# Antibody variants against a heavy-metal-associated domain

The target was a heavy-metal-associated domain-containing protein from Bacillota.

Target sequence: MKKKVVVVGMKCENCAKHIKEAISNVEGVTSADINISNKSVIVETNTEVSDEAIKLAVNSEKYKVVEIETI

Starting antibody Fv: VH: QVQLVQSGAEVKKPGSSVKVSCKASGGTFSKYWIHWVRQAPGQGLEWMGGIDPDDGGADYNQRFKGRVTITADESTSTAYMELSSLRSEDTAVYYCARETKLYGMSYYVGYWGQGTLVTVSS VL: DIVMTQTPLSLSVTPGQPASISCRSSQSLYVYGDINFLHWYLQKPGQSPQLLIYFASNRDSGVPDRFSGSGSGTDFTLKISRVEAEDVGVYYCMQGTYFPYTFGQGTKLEIK

A model of the two together, with the target as the first chain:
């Protein structure tokens, strides 16, 4: 299963690294591929992973998931 | 009510360093990136770098190639920009600027300090 | 780096007449929900830059409604419906999608 996750607040490679780590630590996530230019993460899973689990992992005072799309 | 107050003008010799301060008030210092932008006489605006005061993580325009260091002191709500190995081409007004949020989540640079003139001459 | 190109580089405008400034980016500035990370600033003579428009089309607090921004993707426009004496200065577009943040060259607006 693949999801496209749009995260605002991601401005640089260090920001991207943080977001990748946070999403990769969600149970069932097998990969997280960052595109800083359009602020997206392509998330692959081997089990069902809820949108709320992704939001909980990412959302903070600096970062917010603004869009999740199953692709 | 956000205010960014910068240190005063400086005259420097080539090869030396300058450190400009930017004291922020009106909001939580650690929540917003502080950026440094310079403007040479008669020229446009050039982003030098920025810092996230929450964790001290800084990012730099590669055009300055390690000559710029940006730091922040949360206890005094002050950001600093140090530019080393000064050249005459570094004569400019140096601005600090702070981000703000739309609906708490989308960021854009919204507040600017008054600017600090740094003159590099022999 | 995202290159921002402004045209024209200078304008001379009779008071009360409209003005239009174009900004083109080398990459799309669109992110989501019609939000483009393109901002406009005015630097009045002897002053710091001040924000006019954020996310392509939103006026900052206190900015008169004669200023409007439009565009999406790579092409953006700032319009002043009737230029006033206080509008004199240099206008900059800036992309804020990711570092390094980059500015257009500036458009100097003068009254004739």
């Amino acid at each position: 299963m693949k999801k496209k996750v749009v995260v605002v607040g991601m401005k640089c490679e260090n920001c991207a690294k943080h977001i990748k780590e946070a999403i990769s630590n969600v149970e069932g996530v097998t990969s997280a591929d960052i595109n800083i230019s359009n602020k997206s993460v392509i998330v692959e899973t081997n089990t069902e992973v809820s949108d709320e689990a992704i939001k909980l992992a990412v959302n903070s005072e600096k970062y917010k998931v603004v869009e999740i799309e199953t692709i | 009510q956000v205010q960014l107050v910068q240190s005063g003008a400086e005259v420097k010799k080539p090869g030396s360093s300058v450190k400009v301060s930017c004291k922020a008030s009106g909001g939580t210092f650690s929540k917003y990136w502080i950026h440094w932008v310079r403007q040479a006489p008669g020229q446009g605006l050039e982003w030098m770098g920025g810092i996230d005061p929450d964790d001290g993580g800084a990012d730099y325009n590669q055009r300055f190639k390690g000559r710029v260091t940006i730091t922040a002191d949360e206890s005094t709500s002050t950001a600093y920009m140090e530019l080393s190995s000064l050249r005459s081409e570094d004569t400019a007004v140096y601005y600090c600027a702070r981000e703000t949020k739309l609906y708490g989540m989308s960021y854009y640079v919204g507040y600017w300090g008054q600017g600090t003139l740094v003159t590099v001459s022999s | 780096d995202i290159v921002m190109t402004q045209t024209p580089l200078s304008l001379s405008v009779t008071p009360g007449q409209p003005a239009s400034i174009s900004c083109r980016s080398s990459q799309s500035l669109y992110v989501y929900g019609d939000i483009n990370f393109l901002h406009w600033y005015l630097q009045k003579p002897g002053q710091s830059p001040q924000l006019l428009i954020y996310f392509a089309s939103n006026r900052d607090s206190g900015v008169p409604d004669r200023f409007s921004g439009s565009g999406s993707g790579t092409d953006f426009t700032l319009k002043i419906s009737r230029v006033e004496a206080e509008d004199v200065g240099v206008y900059y577009c800036m992309q804020g999608t990711y570092f390094p943040y980059t500015f257009g060259q500036g458009t100097k607006l003068e009254i004739k």

All structures and binding changes described here were predicted computationally, and none was measured.

## The heavy-chain loops and CDR-L1

Design 1 combined H:W33->P and H:Y107->A (H: and L: mark the antibody's heavy and light chains, each numbered sequentially; target residues have no prefix). Our calculations indicated that the pair disfavored complex formation. In the starting design, H:W33 had rested against K11, while H:Y107 had grazed K11 and E61. The variant could not be placed reliably, so its contacts were unknown. Losing two aromatic rings, or constraining the backbone with proline, may have been responsible.

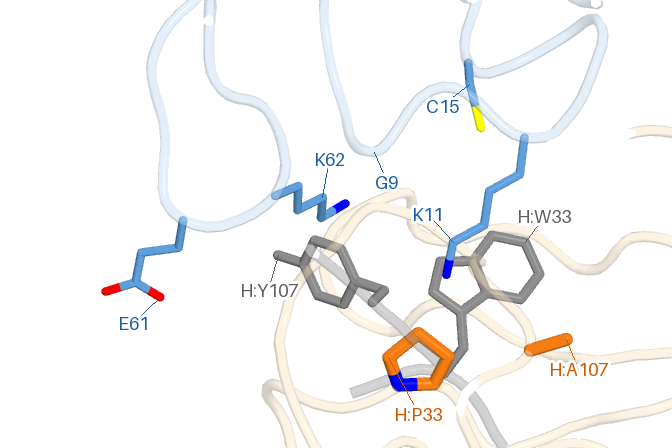
H:Y107->A and H:W33->P overlaid on the earlier pose near G9, K11, C15, E61 and K62, with old side chains gray, new ones orange and target residues blue. These views use one predicted model apiece and draw its polar contacts as dashes; the text goes by what most predictions agree on, which may be fewer bonds.

Design 2, H:E99->Q with L:Y32->L, was a probable impairment to binding. H:E99 had formed a salt bridge with K11, and L:Y32 had covered the strand residues V6, V8 and V66. No dependable pose emerged. Glutamine lacks the charge that complements lysine, and leucine offers less surface to the valines, so either could have contributed.

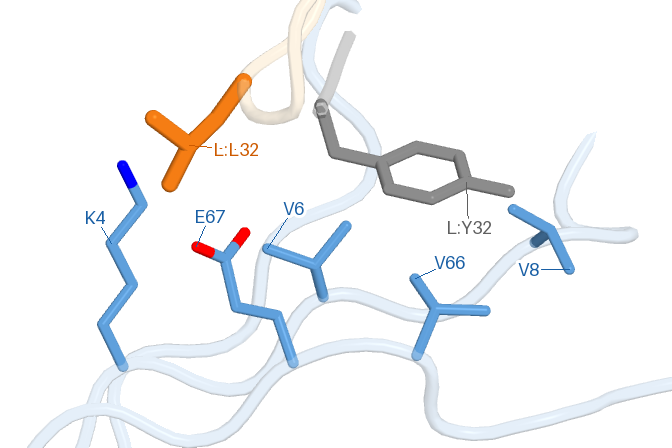
L:Y32->L overlaid on the earlier pose near K4, V6, V8, V66 and E67.

For design 3, H:W33->A with H:Y107->W, the predicted binding verdict was unfavorable. Both original residues had bordered K11, and the variant's placement was again uncertain. A larger ring at H:107 apparently could not stand in for the one removed at H:33. The starting antibody remained the working design.

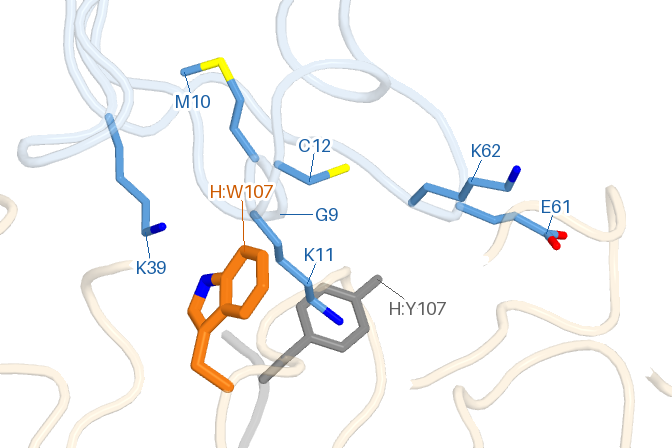
H:Y107->W overlaid on the earlier pose near K11, K39, E61 and K62.

Design 4 introduced H:Y107->F and L:F37->Y, which our calculations indicated strongly favored complex formation. H:F107 settled against V8, whereas the tyrosine had only brushed K11 and E61. L:Y37 lay against K39, as the phenylalanine had. Shedding a hydroxyl may have suited H:107 to the nonpolar valine, although the two effects could not be separated. This became the working design.

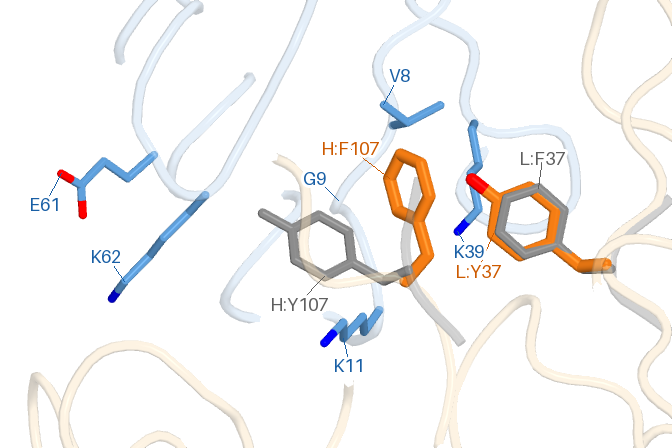
H:Y107->F and L:F37->Y with V8, G9, K11, K39, E61 and K62.

## CDR-L3 and the contacts around K11 and K62

Design 5, H:E99->R with L:F99->D, was a probable large impairment. H:E99 had paired with K11, while L:F99 had lain against K11 and C12 and shared a backbone hydrogen bond with K11. The variant had no trustworthy pose. Arginine would be expected to repel the lysine, and aspartate could not supply an aromatic face.

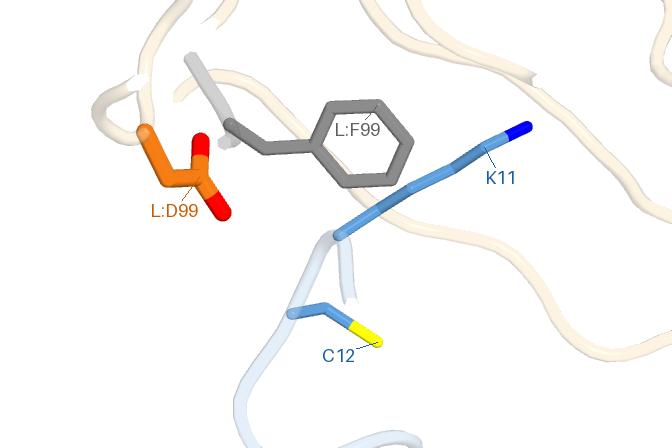
L:F99->D overlaid on the earlier pose beside K11 and C12.

For design 6, H:D52->Q with L:Y98->V, the predicted verdict was neutral. The salt bridge from H:52 to K62 dwindled to a glancing contact, and H:D54 lost its packing there. L:V98 kept I36 but no longer reached K11 or S37. Meanwhile, L:V31 met N38, and L:T97 met S37 and hydrogen-bonded to its backbone. These gains may have offset the losses, and the working design was unchanged.

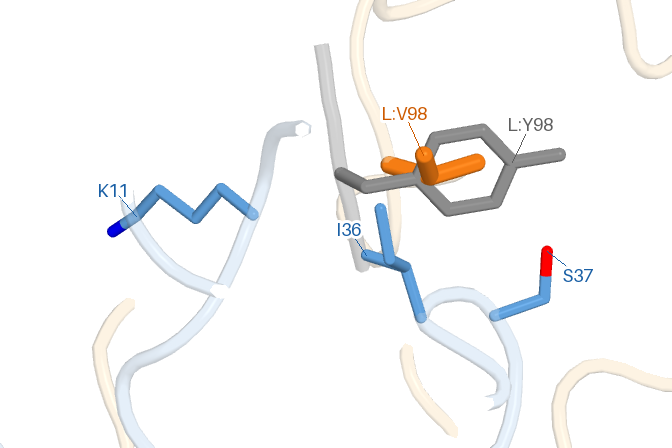
L:Y98->V beside K11, I36 and S37.

Design 7 carried H:D52->E and L:Y98->H, which our calculations indicated disfavored complex formation. H:E52 preserved the K62 salt bridge and lay against that lysine, while H:D54 ceased to. L:H98 retained the tyrosine's partners, both it and L:Q27 hydrogen-bonded to S37, and L:Y32 gained V6. These contacts did not explain the decline.

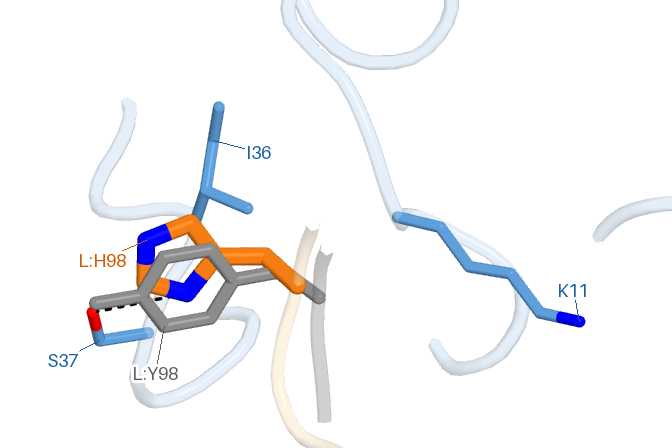
L:Y98->H beside K11, I36 and S37.

Design 8, H:S106->L with L:Y98->V, was a probable improvement. The serine had scarcely reached K11, but H:L106 engaged V8, as H:M105 now did too. L:V98 gave up K11 while holding I36 and S37, and the L:V31 contact with N38 and the L:T97 bond to the S37 backbone reappeared. Greater hydrophobic coverage of V8 was a plausible cause, though neither substitution was tested alone. Both entered the working design.

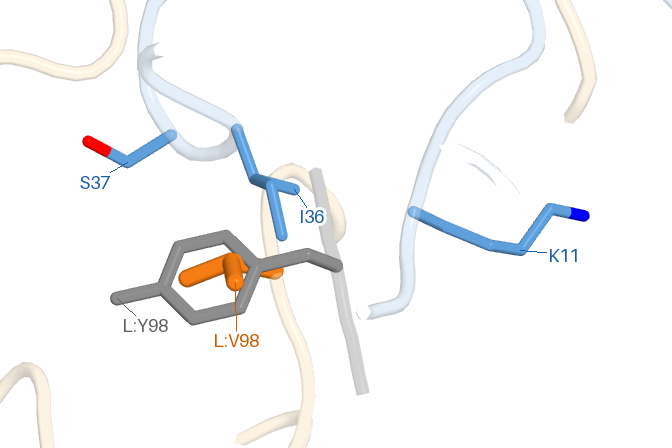
L:Y98->V with the target loop residues K11, I36 and S37.

For design 9, H:W33->Y with H:D52->Q, the computed binding verdict was unfavorable. The tryptophan had covered K11 and C12, whereas the smaller tyrosine only skimmed K11. H:Q52 made no lasting contact, and the salt bridges from both H:52 and H:D54 to K62 disappeared, although H:D55 gained packing there. The light chain also lost contacts with V8 and S37. A looser hold on both lysines may have been the cost.

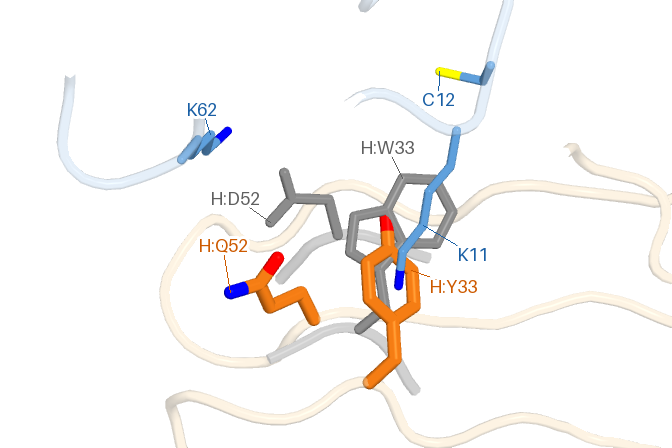
H:W33->Y and H:D52->Q with K11, C12 and K62.

Design 10 paired H:E99->D with L:Y101->S, and our calculations indicated that this strongly disfavored complex formation. The shorter acid still bridged to K11, while L:S101 lost the tyrosine's faint contact with it. Farther away, H:M105 withdrew from V8, E61 and Y63. Shortening two side chains near K11 may have shifted CDR-H3, so retaining the charge pair was not enough.

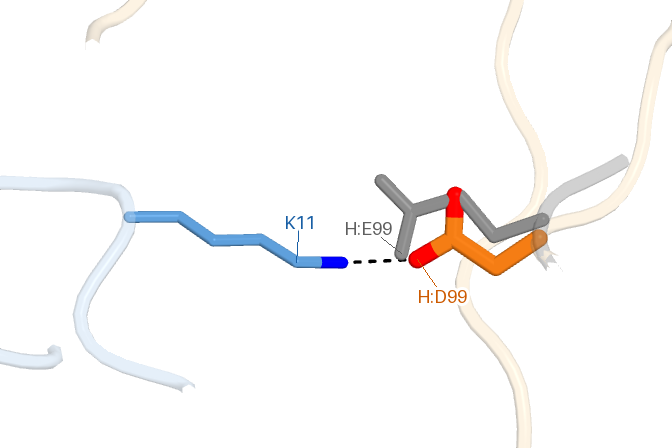
H:E99->D beside K11.

## The S37 loop and the residues around C12

Design 11, L:T97->N with L:V98->Y, was a probable improvement on design 8. L:N97 kept the hydrogen bond to the S37 backbone and its own backbone bond to K39, and it traded packing against S37 for a further hydrogen bond to K39. The restored L:Y98 reached K11 again, alongside I36 and S37. These additions apparently outweighed H:M105 leaving V8 and L:V31 leaving N38. This became the working design.

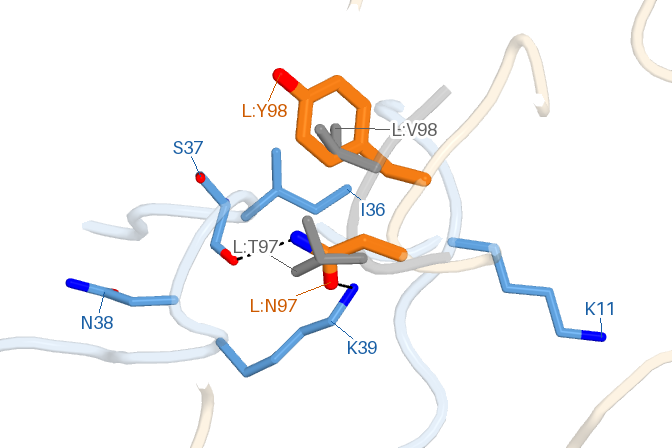
L:T97->N and L:V98->Y with K11, I36, S37, N38 and K39.

For design 12, H:D59->Y with H:F107->Q, the predicted verdict was neutral. H:Y59 leaned on C12, which the aspartate had hardly reached. H:Q107 replaced light contacts with K11, E61 and K62 by a hydrogen bond to K11, and L:Y101 also bonded to that lysine. However, H:D54 lost K62 and H:M105 exchanged E61 for V66. The changes seemed to cancel, and neither substitution was kept.

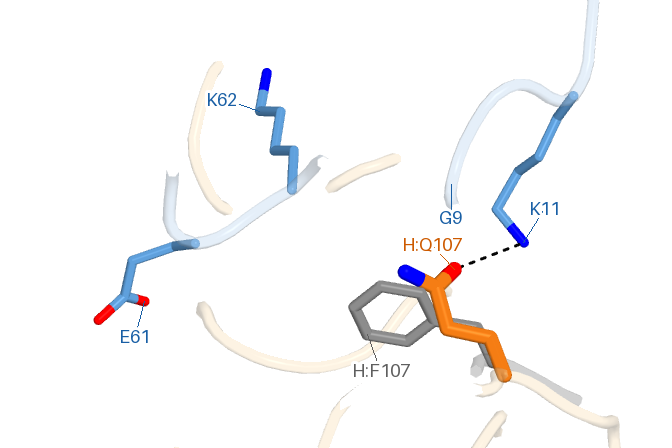
H:F107->Q with G9, K11, E61 and K62.

## The light-chain aromatics and CDR-H2

Design 13 carried L:Y98->R and L:Y101->H, which our calculations indicated strongly disfavored complex formation. L:R98 held I36 and S37 and hydrogen-bonded to the latter, but it lost K11, as did L:H101. H:M105 also came away from E61, K62 and Y63. An added positive charge may have been poorly suited to this lysine-rich surface. As in design 10, replacing L:Y101 coincided with losses at H:M105, hinting at a supporting role for that ring.

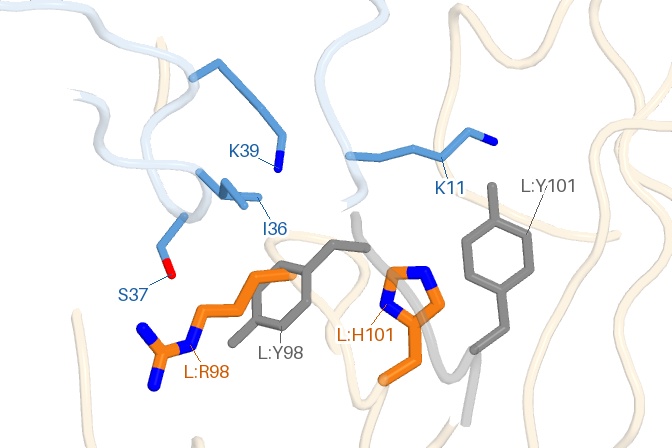
L:Y98->R and L:Y101->H with K11, I36, S37 and K39.

Design 14, L:Y30->V with L:F99->Y, was a probable large impairment. L:Y30 had brushed S37 and N38, whereas valine found no consistent partner. L:Y99 kept the phenylalanine's contacts and added a hydrogen bond to K11. Elsewhere, H:D54 lost K62 and H:M105 lost E61, while packing increased at V6, V8 and C12. This mixed picture did not account for the size of the drop.

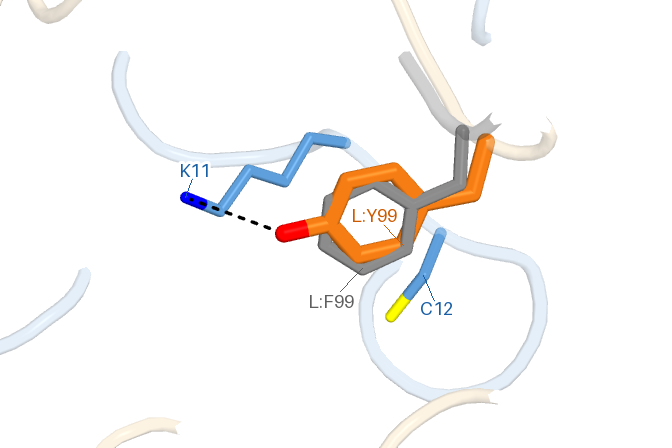
L:F99->Y beside K11 and C12.

For design 15, H:D52->E with L:Y30->R, the predicted verdict was strongly unfavorable. As in design 7, H:E52 kept the K62 salt bridge while H:D54 lost packing there, suggesting that the longer acid crowded its neighbor. L:R30 lost the light touch on S37 and N38, L:Y32 left V8, and H:M105 exchanged K64 for V8. L:Y30 may have helped to shape CDR-L1, although it was never changed alone.

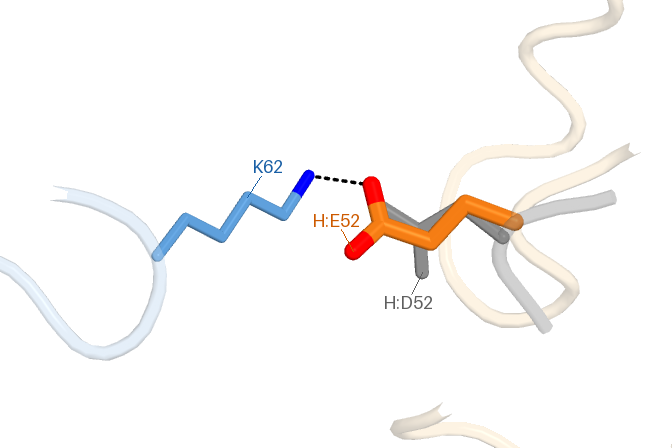
H:D52->E beside K62.

## The whole interface

Design 11 ranked best overall, with a confidently modelled interface and predicted binding far better than that of the start. It carried H:S106->L, H:Y107->F, L:F37->Y and L:T97->N.

Final sequence: VH: QVQLVQSGAEVKKPGSSVKVSCKASGGTFSKYWIHWVRQAPGQGLEWMGGIDPDDGGADYNQRFKGRVTITADESTSTAYMELSSLRSEDTAVYYCARETKLYGMLFYVGYWGQGTLVTVSS VL: DIVMTQTPLSLSVTPGQPASISCRSSQSLYVYGDINYLHWYLQKPGQSPQLLIYFASNRDSGVPDRFSGSGSGTDFTLKISRVEAEDVGVYYCMQGNYFPYTFGQGTKLEIK

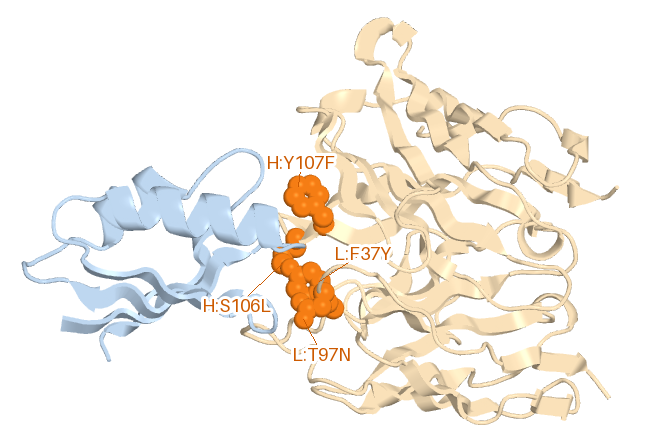
The final complex, with the target pale blue, the antibody pale orange and side chains that differ from the start as orange spheres.

The predictions favored a binder that met the target's loop lysines with acids and aromatic rings. K11 paired with glutamate at H:99 and was flanked by H:W33, L:Y98 and L:F99, while K62 drew aspartates at H:52, H:54 and H:55. K39 took packing from L:V31 and L:Y37 and hydrogen bonds from L:N97, which also reached the S37 backbone. Bulky hydrophobic side chains suited the rest: H:L106 on V8, L:Y32 on V8 and V66, and H:M105 along E61 to K64.

The predictions disfavored designs that replaced H:W33, H:E99 or L:F99, lengthened H:D52 to glutamate, or added arginine near the interface. They also disfavored those that removed L:Y30 or L:Y101, despite the slight contact these rings made, and an extra hydrogen bond did not guarantee a gain. Because all substitutions came in pairs, these preferences for individual positions remained inferences.